# Nanobody variants against an MntA family antitoxin

The target was the type VII toxin-antitoxin system MntA family adenylyltransferase antitoxin from Lysinibacillus.

Target sequence: MQRNWQKVVVEKLATAVKPAFVIVFGYYARGSAREDSDLDIAYFADKPLSSYERFLLAGEIAQACNVDIDLVDMKTVDTVFAAQIFSSGMVIDR

Starting nanobody (numbered sequentially, as is the target): QVQLVETGGGLVQPGGSLRLSCTASGFNFSVFKMTWYRQAPGKQRELVAVISGIRGSTNYTDSVRGRFTISRDNTKNMVYLQMNSLKPEDTAVYYCNVRGTESWGQGTQVTVSS

The predicted pose of the binder on its target:
């Protein structure tokens, strides 16, 4: 996994969607990630991406960070999932 | 455009073996997690096995662990499912998939019958 992965994630998302914020959630946010853990990333941005465009972006981030990526647009999740991301996530934003 | 084509299904006796193949195109295959699902008649589609893109890590649903092996060949954009010790309850249409798209192939039928 890329040593500077937080910086890489933020830079890739800034270029693609200019997010208001970026949150790491799941195992990486809890400090319990293993070698085979996905890096779970959520973002909030005004610029819309199609599901396919977001899929391609996730692949770019995965390649650059050398880790499997789950990329979530906060505008597409229900209220329960959003609350879980906010309550357990770590903002790595700007 | 994402395309997924499953092959290798067939009719086998209990205890037999089959090897399923999935050819993928239209995306950077090597960095994406690939999954095998199956769907028996009248049931919901269920996860069978997953293999990560970057690390090659594998995981399985409990009912197939130790009998099935998922693998991938990133040079050929292929995912495989080696199925051993097949049981009648493994009868289903098998699909490969990549998370993040709604693209599905036609699947390949596996029938385990005496």
């Amino acid at each position: 996994m890329q040593r500077n992965w937080q910086k890489v994630v933020v830079e890739k998302l800034a270029t693609a969607v200019k997010p208001a914020f970026v949150i790491v959630f799941g195992y990486y946010a809890r400090g319990s990630a293993r070698e085979d853990s996905d890096l779970d990333i959520a973002y909030f941005a005004d610029k819309p991406l199609s599901s396919y465009e977001r899929f391609l972006l996730a692949g770019e981030i995965a390649q650059a960070c050398n880790v499997d990526i789950d990329l979530v647009d906060m505008k597409t999740v229900d209220t329960v999932f959003a609350a879980q991301i906010f309550s357990s996530g770590m903002v790595i934003d700007r | 455009q994402v395309q997924l084509v499953e092959t290798g299904g067939g009719l086998v006796q209990p205890g037999g073996s089959l090897r399923l193949s999935c050819t993928a195109s239209g995306f950077n295959f090597s960095v994406f997690k690939m999954t095998w699902y199956r769907q028996a008649p009248g049931k919901q589609r269920e996860l069978v096995a997953v293999i990560s893109g970057i690390r090659g890590s594998t995981n399985y649903t409990d009912s197939v662990r130790g009998r099935f092996t998922i693998s991938r060949d990133n040079t050929k954009n292929m995912v495989y499912l080696q199925m051993n010790s097949l049981k009648p309850e493994d009868t289903a249409v098998y699909y490969c998939n990549v998370r993040g798209t709604e693209s599905w192939g036609q699947g390949t039928q596996v029938t385990v019958s005496s």

All structures and binding changes here were computed, not measured, with each outcome reflecting how a structure prediction model scored that variant's interface.

## CDR1 and CDR2

Round 1 tried V31I in CDR1 against the starting design, the first reference, and computed binding fell sharply. Valine had rested against G59 and Q63 on a target helix. With isoleucine the complex could not be modelled reliably, which may mean there was no room for another carbon.

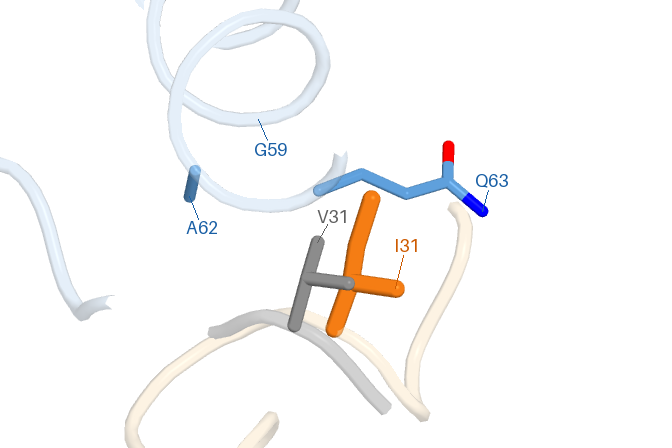
V31I beside target G59, A62 and Q63, with the old side chain gray, the new one orange and target residues blue. These views use one predicted model apiece and draw its polar contacts as dashes; the text goes by what most predictions agree on, which may be fewer bonds.

Round 2 made the CDR2 swap G53D, which was predicted to bind far worse. The glycine backbone had hydrogen-bonded to target D68, whereas the variant had no dependable binding position. Aspartate probably brought both crowding and like charge to that acidic residue.

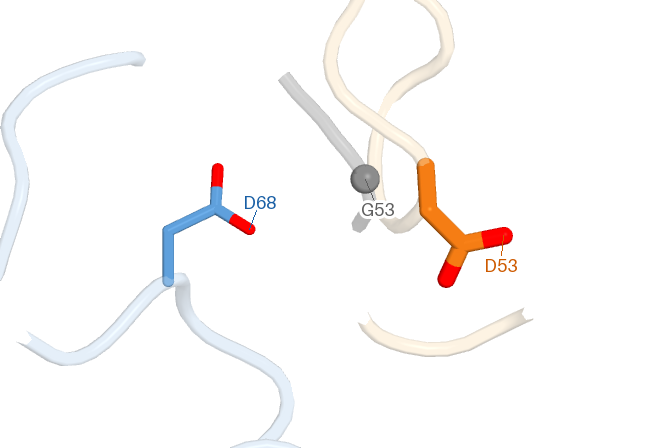
G53D next to target D68.

In round 3, N28L in CDR1 was inferior by the score. Asparagine had only grazed target Q63, yet leucine left the placement of the nanobody uncertain. So faint a contact did not explain the loss.

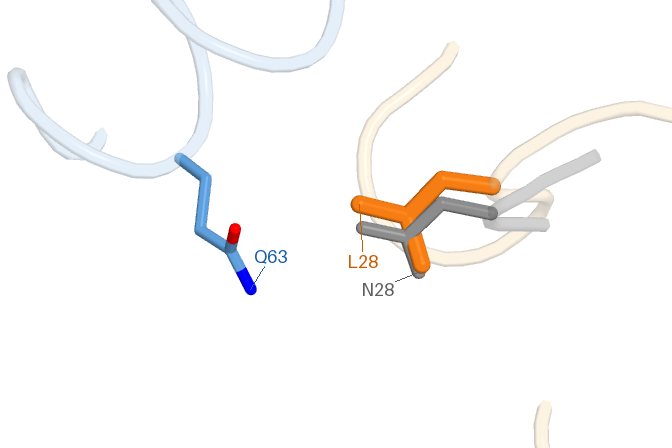
N28L near target Q63.

Round 4 tested I54V in CDR2, and computed binding stayed about level. Valine kept isoleucine's packing against target N66, V67 and D68 and showed a backbone hydrogen bond to D68. Binder V31 also reached target A62, and binder S57 reached target D36. The missing carbon seemed dispensable, but the reference stayed as it was.

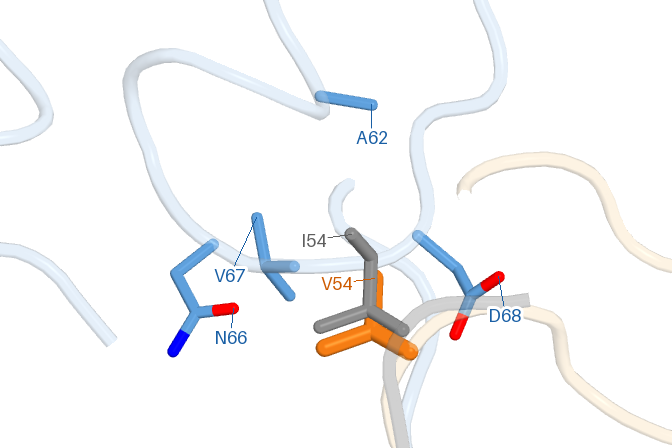
I54V among target A62, N66, V67 and D68.

Round 5 introduced F32Y in CDR1, and the predicted effect was strongly positive. Phenylalanine had lain against target F55 and G59. Tyrosine kept that packing and added hydrogen bonds to the backbone of both. Glycine leaves a helix backbone exposed, which probably suited a ring tipped with a hydroxyl. This variant became the reference.

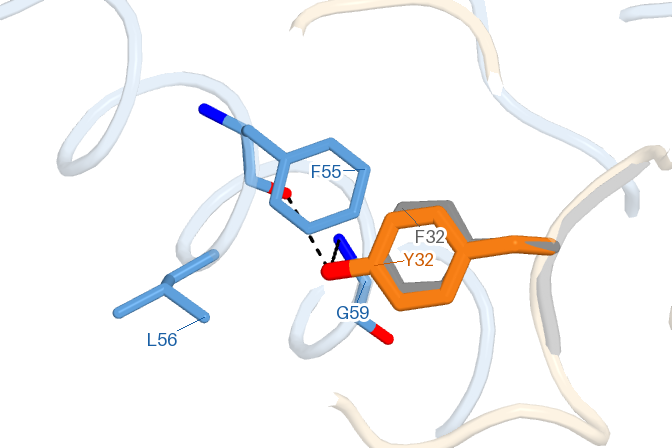
F32Y against target F55, L56 and G59.

## CDR2 and the target's loops

In round 6, I54H raised computed binding. Isoleucine had contacted target N66, V67 and D68, with a backbone hydrogen bond to D68 in this reference. Histidine gave up D68, stayed against N66 and V67, and hydrogen-bonded to the N66 backbone, suggesting that a compact polar ring suited this loop. Binder R99 gained packing on target D70, while binder R55 lost its hydrogen bond to the backbone of target E35. The new reference carried F32Y + I54H.

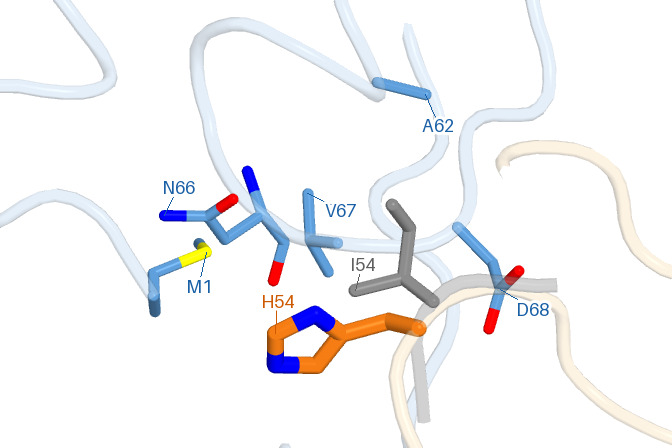
I54H with target M1, A62, N66, V67 and D68.

Round 7 changed the next binder residue, R55G, and was expected to hurt badly. Arginine had leaned on target E35 and formed a salt bridge with it, while glycine held no lasting contact. Binder H54 also lost its bond to the target N66 backbone. A new hydrogen bond from binder S57 to target D36 apparently could not make up for these losses.

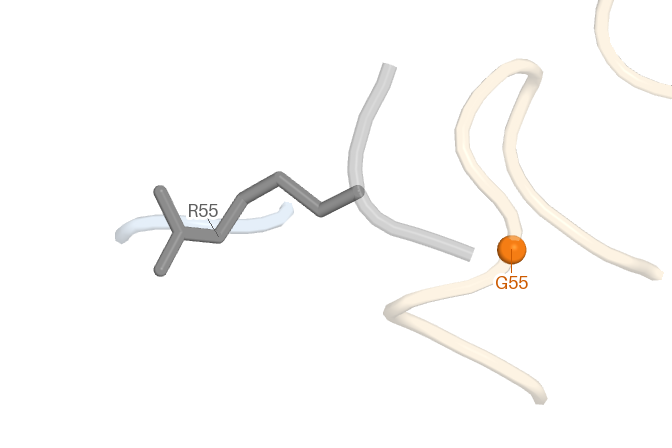
R55G, with the old binder laid onto the new pose and no target residue close enough to draw.

With H54R in round 8, the nanobody was predicted to bind worse. Arginine extended the packing to target A62 and hydrogen-bonded to N66, though no longer to its backbone. Binder S52 gained a hydrogen bond to target D68, but binder R55 traded its salt bridge with target E35 for a bond to that residue's backbone. The longer side chain may have disturbed its neighbour's charge pairing.

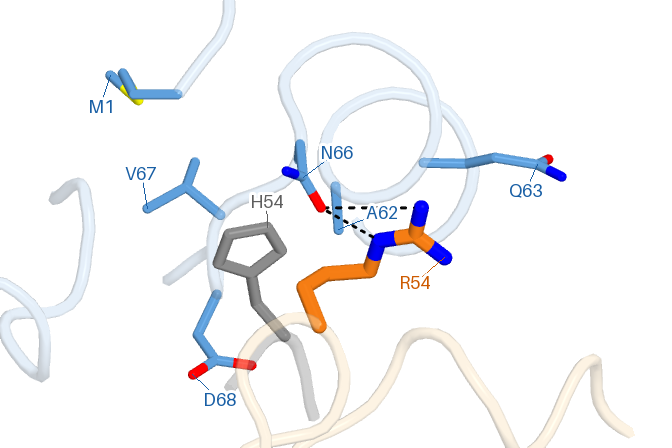
H54R with target M1, A62, Q63, N66, V67 and D68.

## CDR3 and the edge of the interface

Round 9 placed G100V in CDR3, and the predicted effect was negative. Glycine had just brushed target S51 and F55, and valine packed against F55. That contact did not account for the drop, though the loop may have needed glycine's backbone freedom.

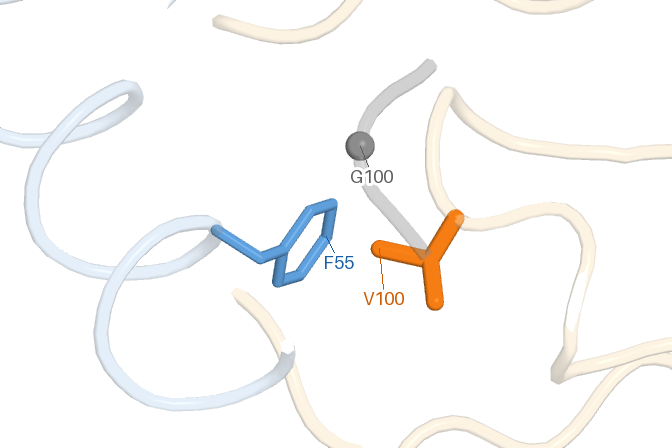
G100V beside target F55.

Round 10 tried the adjacent CDR3 swap T101S, which was superior by the score. Both side chains lay against target F55, so the visible gains were elsewhere: binder S52 hydrogen-bonded to target D68, and binder E102 to target S51. Removing a methyl group perhaps let the nanobody settle more comfortably. The reference now held F32Y + I54H + T101S.

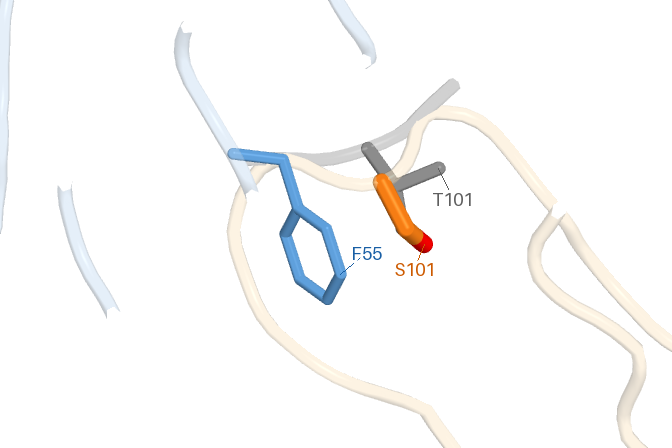
T101S beside target F55.

In round 11, S57Y in CDR2 had an essentially neutral predicted effect. Serine had scarcely reached target D36, whereas tyrosine packed against E35 and D36 and hydrogen-bonded to E35. Binder H54 exchanged its bond to the target N66 backbone for bonds to N66 itself and the A62 backbone. Binder S52 lost its bond to target D68, and binder R55 its packing on target E35. Gains and losses seemed to cancel, and the swap was not kept.

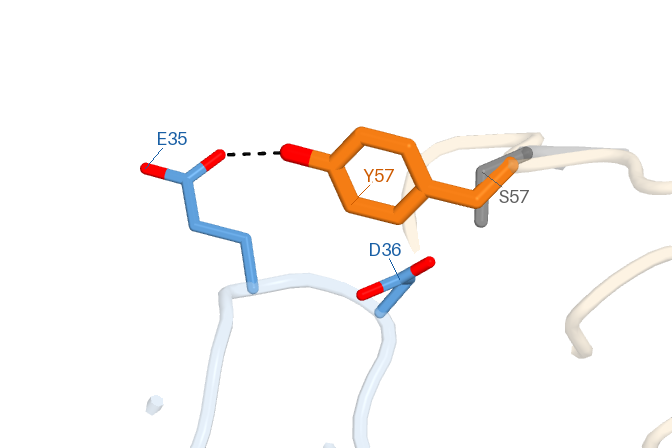
S57Y near target E35 and D36.

## CDR1 and CDR3 along the target helix

Round 12 restored the original CDR1 residue with Y32F, and computed binding went down. Phenylalanine still covered target F55 and G59 but could not hydrogen-bond to their backbone. Binder S52 lost its bond to target D68, while binder V31 gained contact with target A62 and binder H54 a bond to target N66. Together with round 5, this pointed to the hydroxyl as tyrosine's advantage.

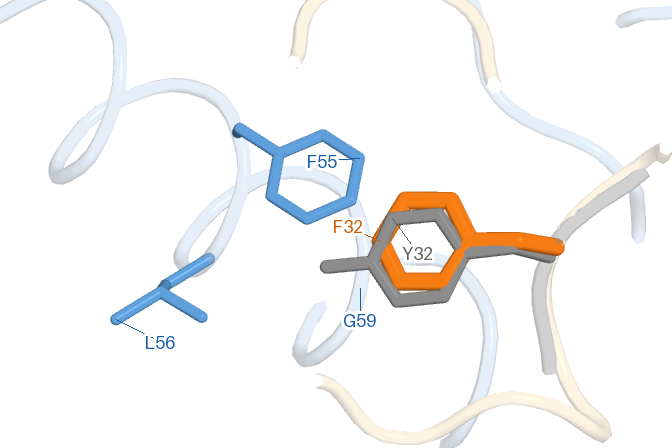
Y32F against target F55, L56 and G59.

Round 13 reversed a CDR3 charge with E102R, which was expected to hurt. Arginine kept glutamate's hydrogen bond to target S51 and added packing there, so the contacts left the result unexplained. One possibility was repulsion from the target's own R54, a helical turn from S51.

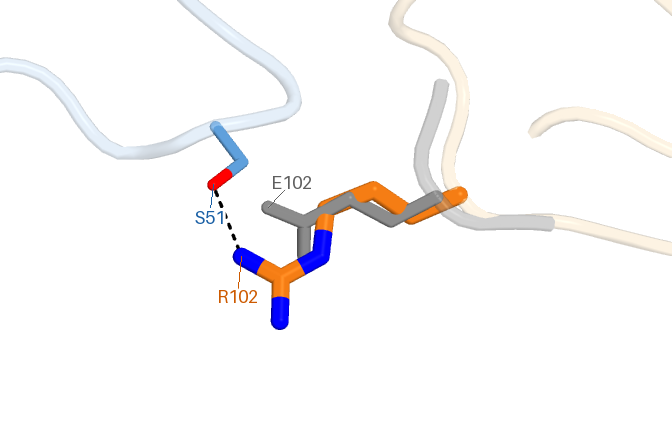
E102R next to target S51.

Y32M, the CDR1 swap in round 14, was far inferior by the score. Methionine touched target F55 but lost tyrosine's packing on G59 and its hydrogen bonds to the helix backbone. Binder V31 came away from target G59 as well. A flexible chain seemed a poor substitute for a broad, flat ring.

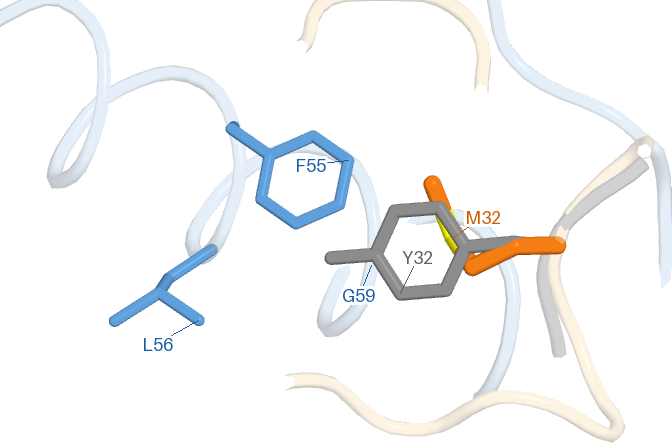
Y32M against target F55, L56 and G59.

In round 15, R99I in CDR3 sent computed binding steeply down. Arginine had formed salt bridges with target D38 and D70, packed against D70 and hydrogen-bonded to the I69 backbone. Isoleucine merely skimmed target F55, presumably leaving that acidic patch poorly matched. Binder V2 lost contact with target Y52, and binder S52 with target D68. New contacts from the binder H54 backbone to target D68 and from binder S57 to target D36 did not compensate.

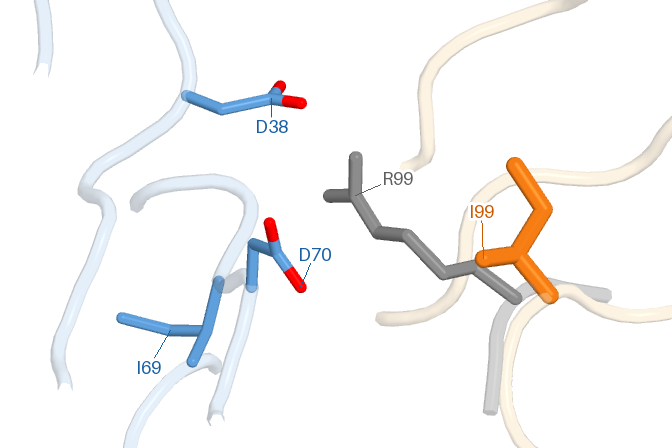
R99I with target D38, I69 and D70.

Round 16 tested Y32H in CDR1, and the variant was predicted to bind much worse. Histidine retained packing on target F55 but neither the G59 contact nor the hydrogen bonds to the helix backbone. Binder S52 lost target D68, although binder V31 met target A62 and binder S57 met target D36. The ring was polar, but probably too short to do tyrosine's job.

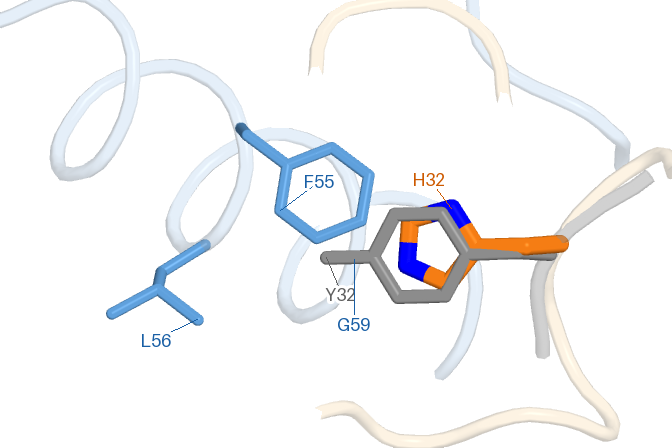
Y32H against target F55, L56 and G59.

For V98I in CDR3, tried in round 17, the predicted effect was strongly negative. Both residues packed against target F55. Binder E102 gained a salt bridge with target R54, but binder R99 lost its hydrogen bond to the target I69 backbone. The extra carbon may have nudged CDR3 out of place, although the contacts only partly explained so large a drop.

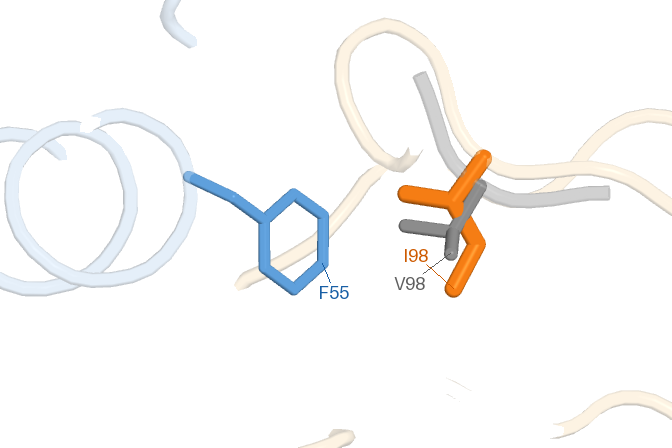
V98I beside target F55.

## The whole interface

The best design carried F32Y + I54H + T101S. It was predicted to bind far better than the starting nanobody, and its interface was modelled with confidence.

Final sequence: QVQLVETGGGLVQPGGSLRLSCTASGFNFSVYKMTWYRQAPGKQRELVAVISGHRGSTNYTDSVRGRFTISRDNTKNMVYLQMNSLKPEDTAVYYCNVRGSESWGQGTQVTVSS

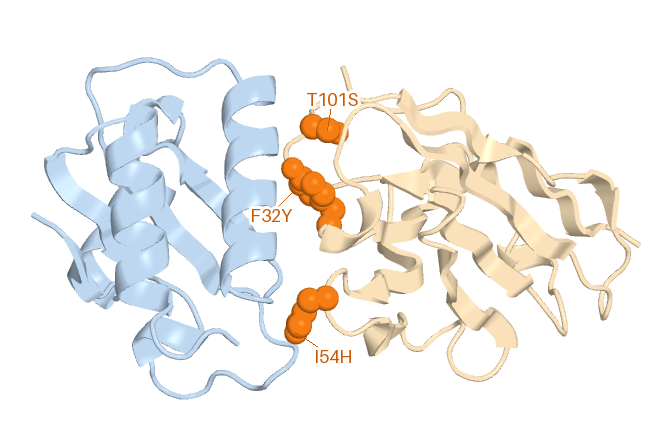
The final complex, with the target pale blue, the binder pale orange and the side chains that differ from the start as orange spheres.

On the target's helix, the predictions favor a close fit around F55, supplied by binder V2, F27, Y32, V98 and S101. Position 32 does best with tyrosine, whose ring covers target F55 and G59 while its hydroxyl can reach their backbone. Phenylalanine is predicted to be weaker there, and methionine and histidine much weaker. Nearby, the predictions favor staying small, with valine at binder positions 31 and 98, glycine at 100 and serine at 101.

On the target's acidic loops and strand, they favor positive partners: binder R55 for target E35, and binder R99 for target D38 and D70, with the untested binder K33 also pairing with D38. Along target N66 to D68, they favor glycine at binder position 53 and histidine at 54.

The swaps to avoid, by these predictions, are those that remove either arginine, add bulk against the helix or put an acid beside target D68, along with leucine at binder position 28 and arginine at 54 or 102. Added contacts alone did not raise computed binding, particularly when they came at the expense of existing ones.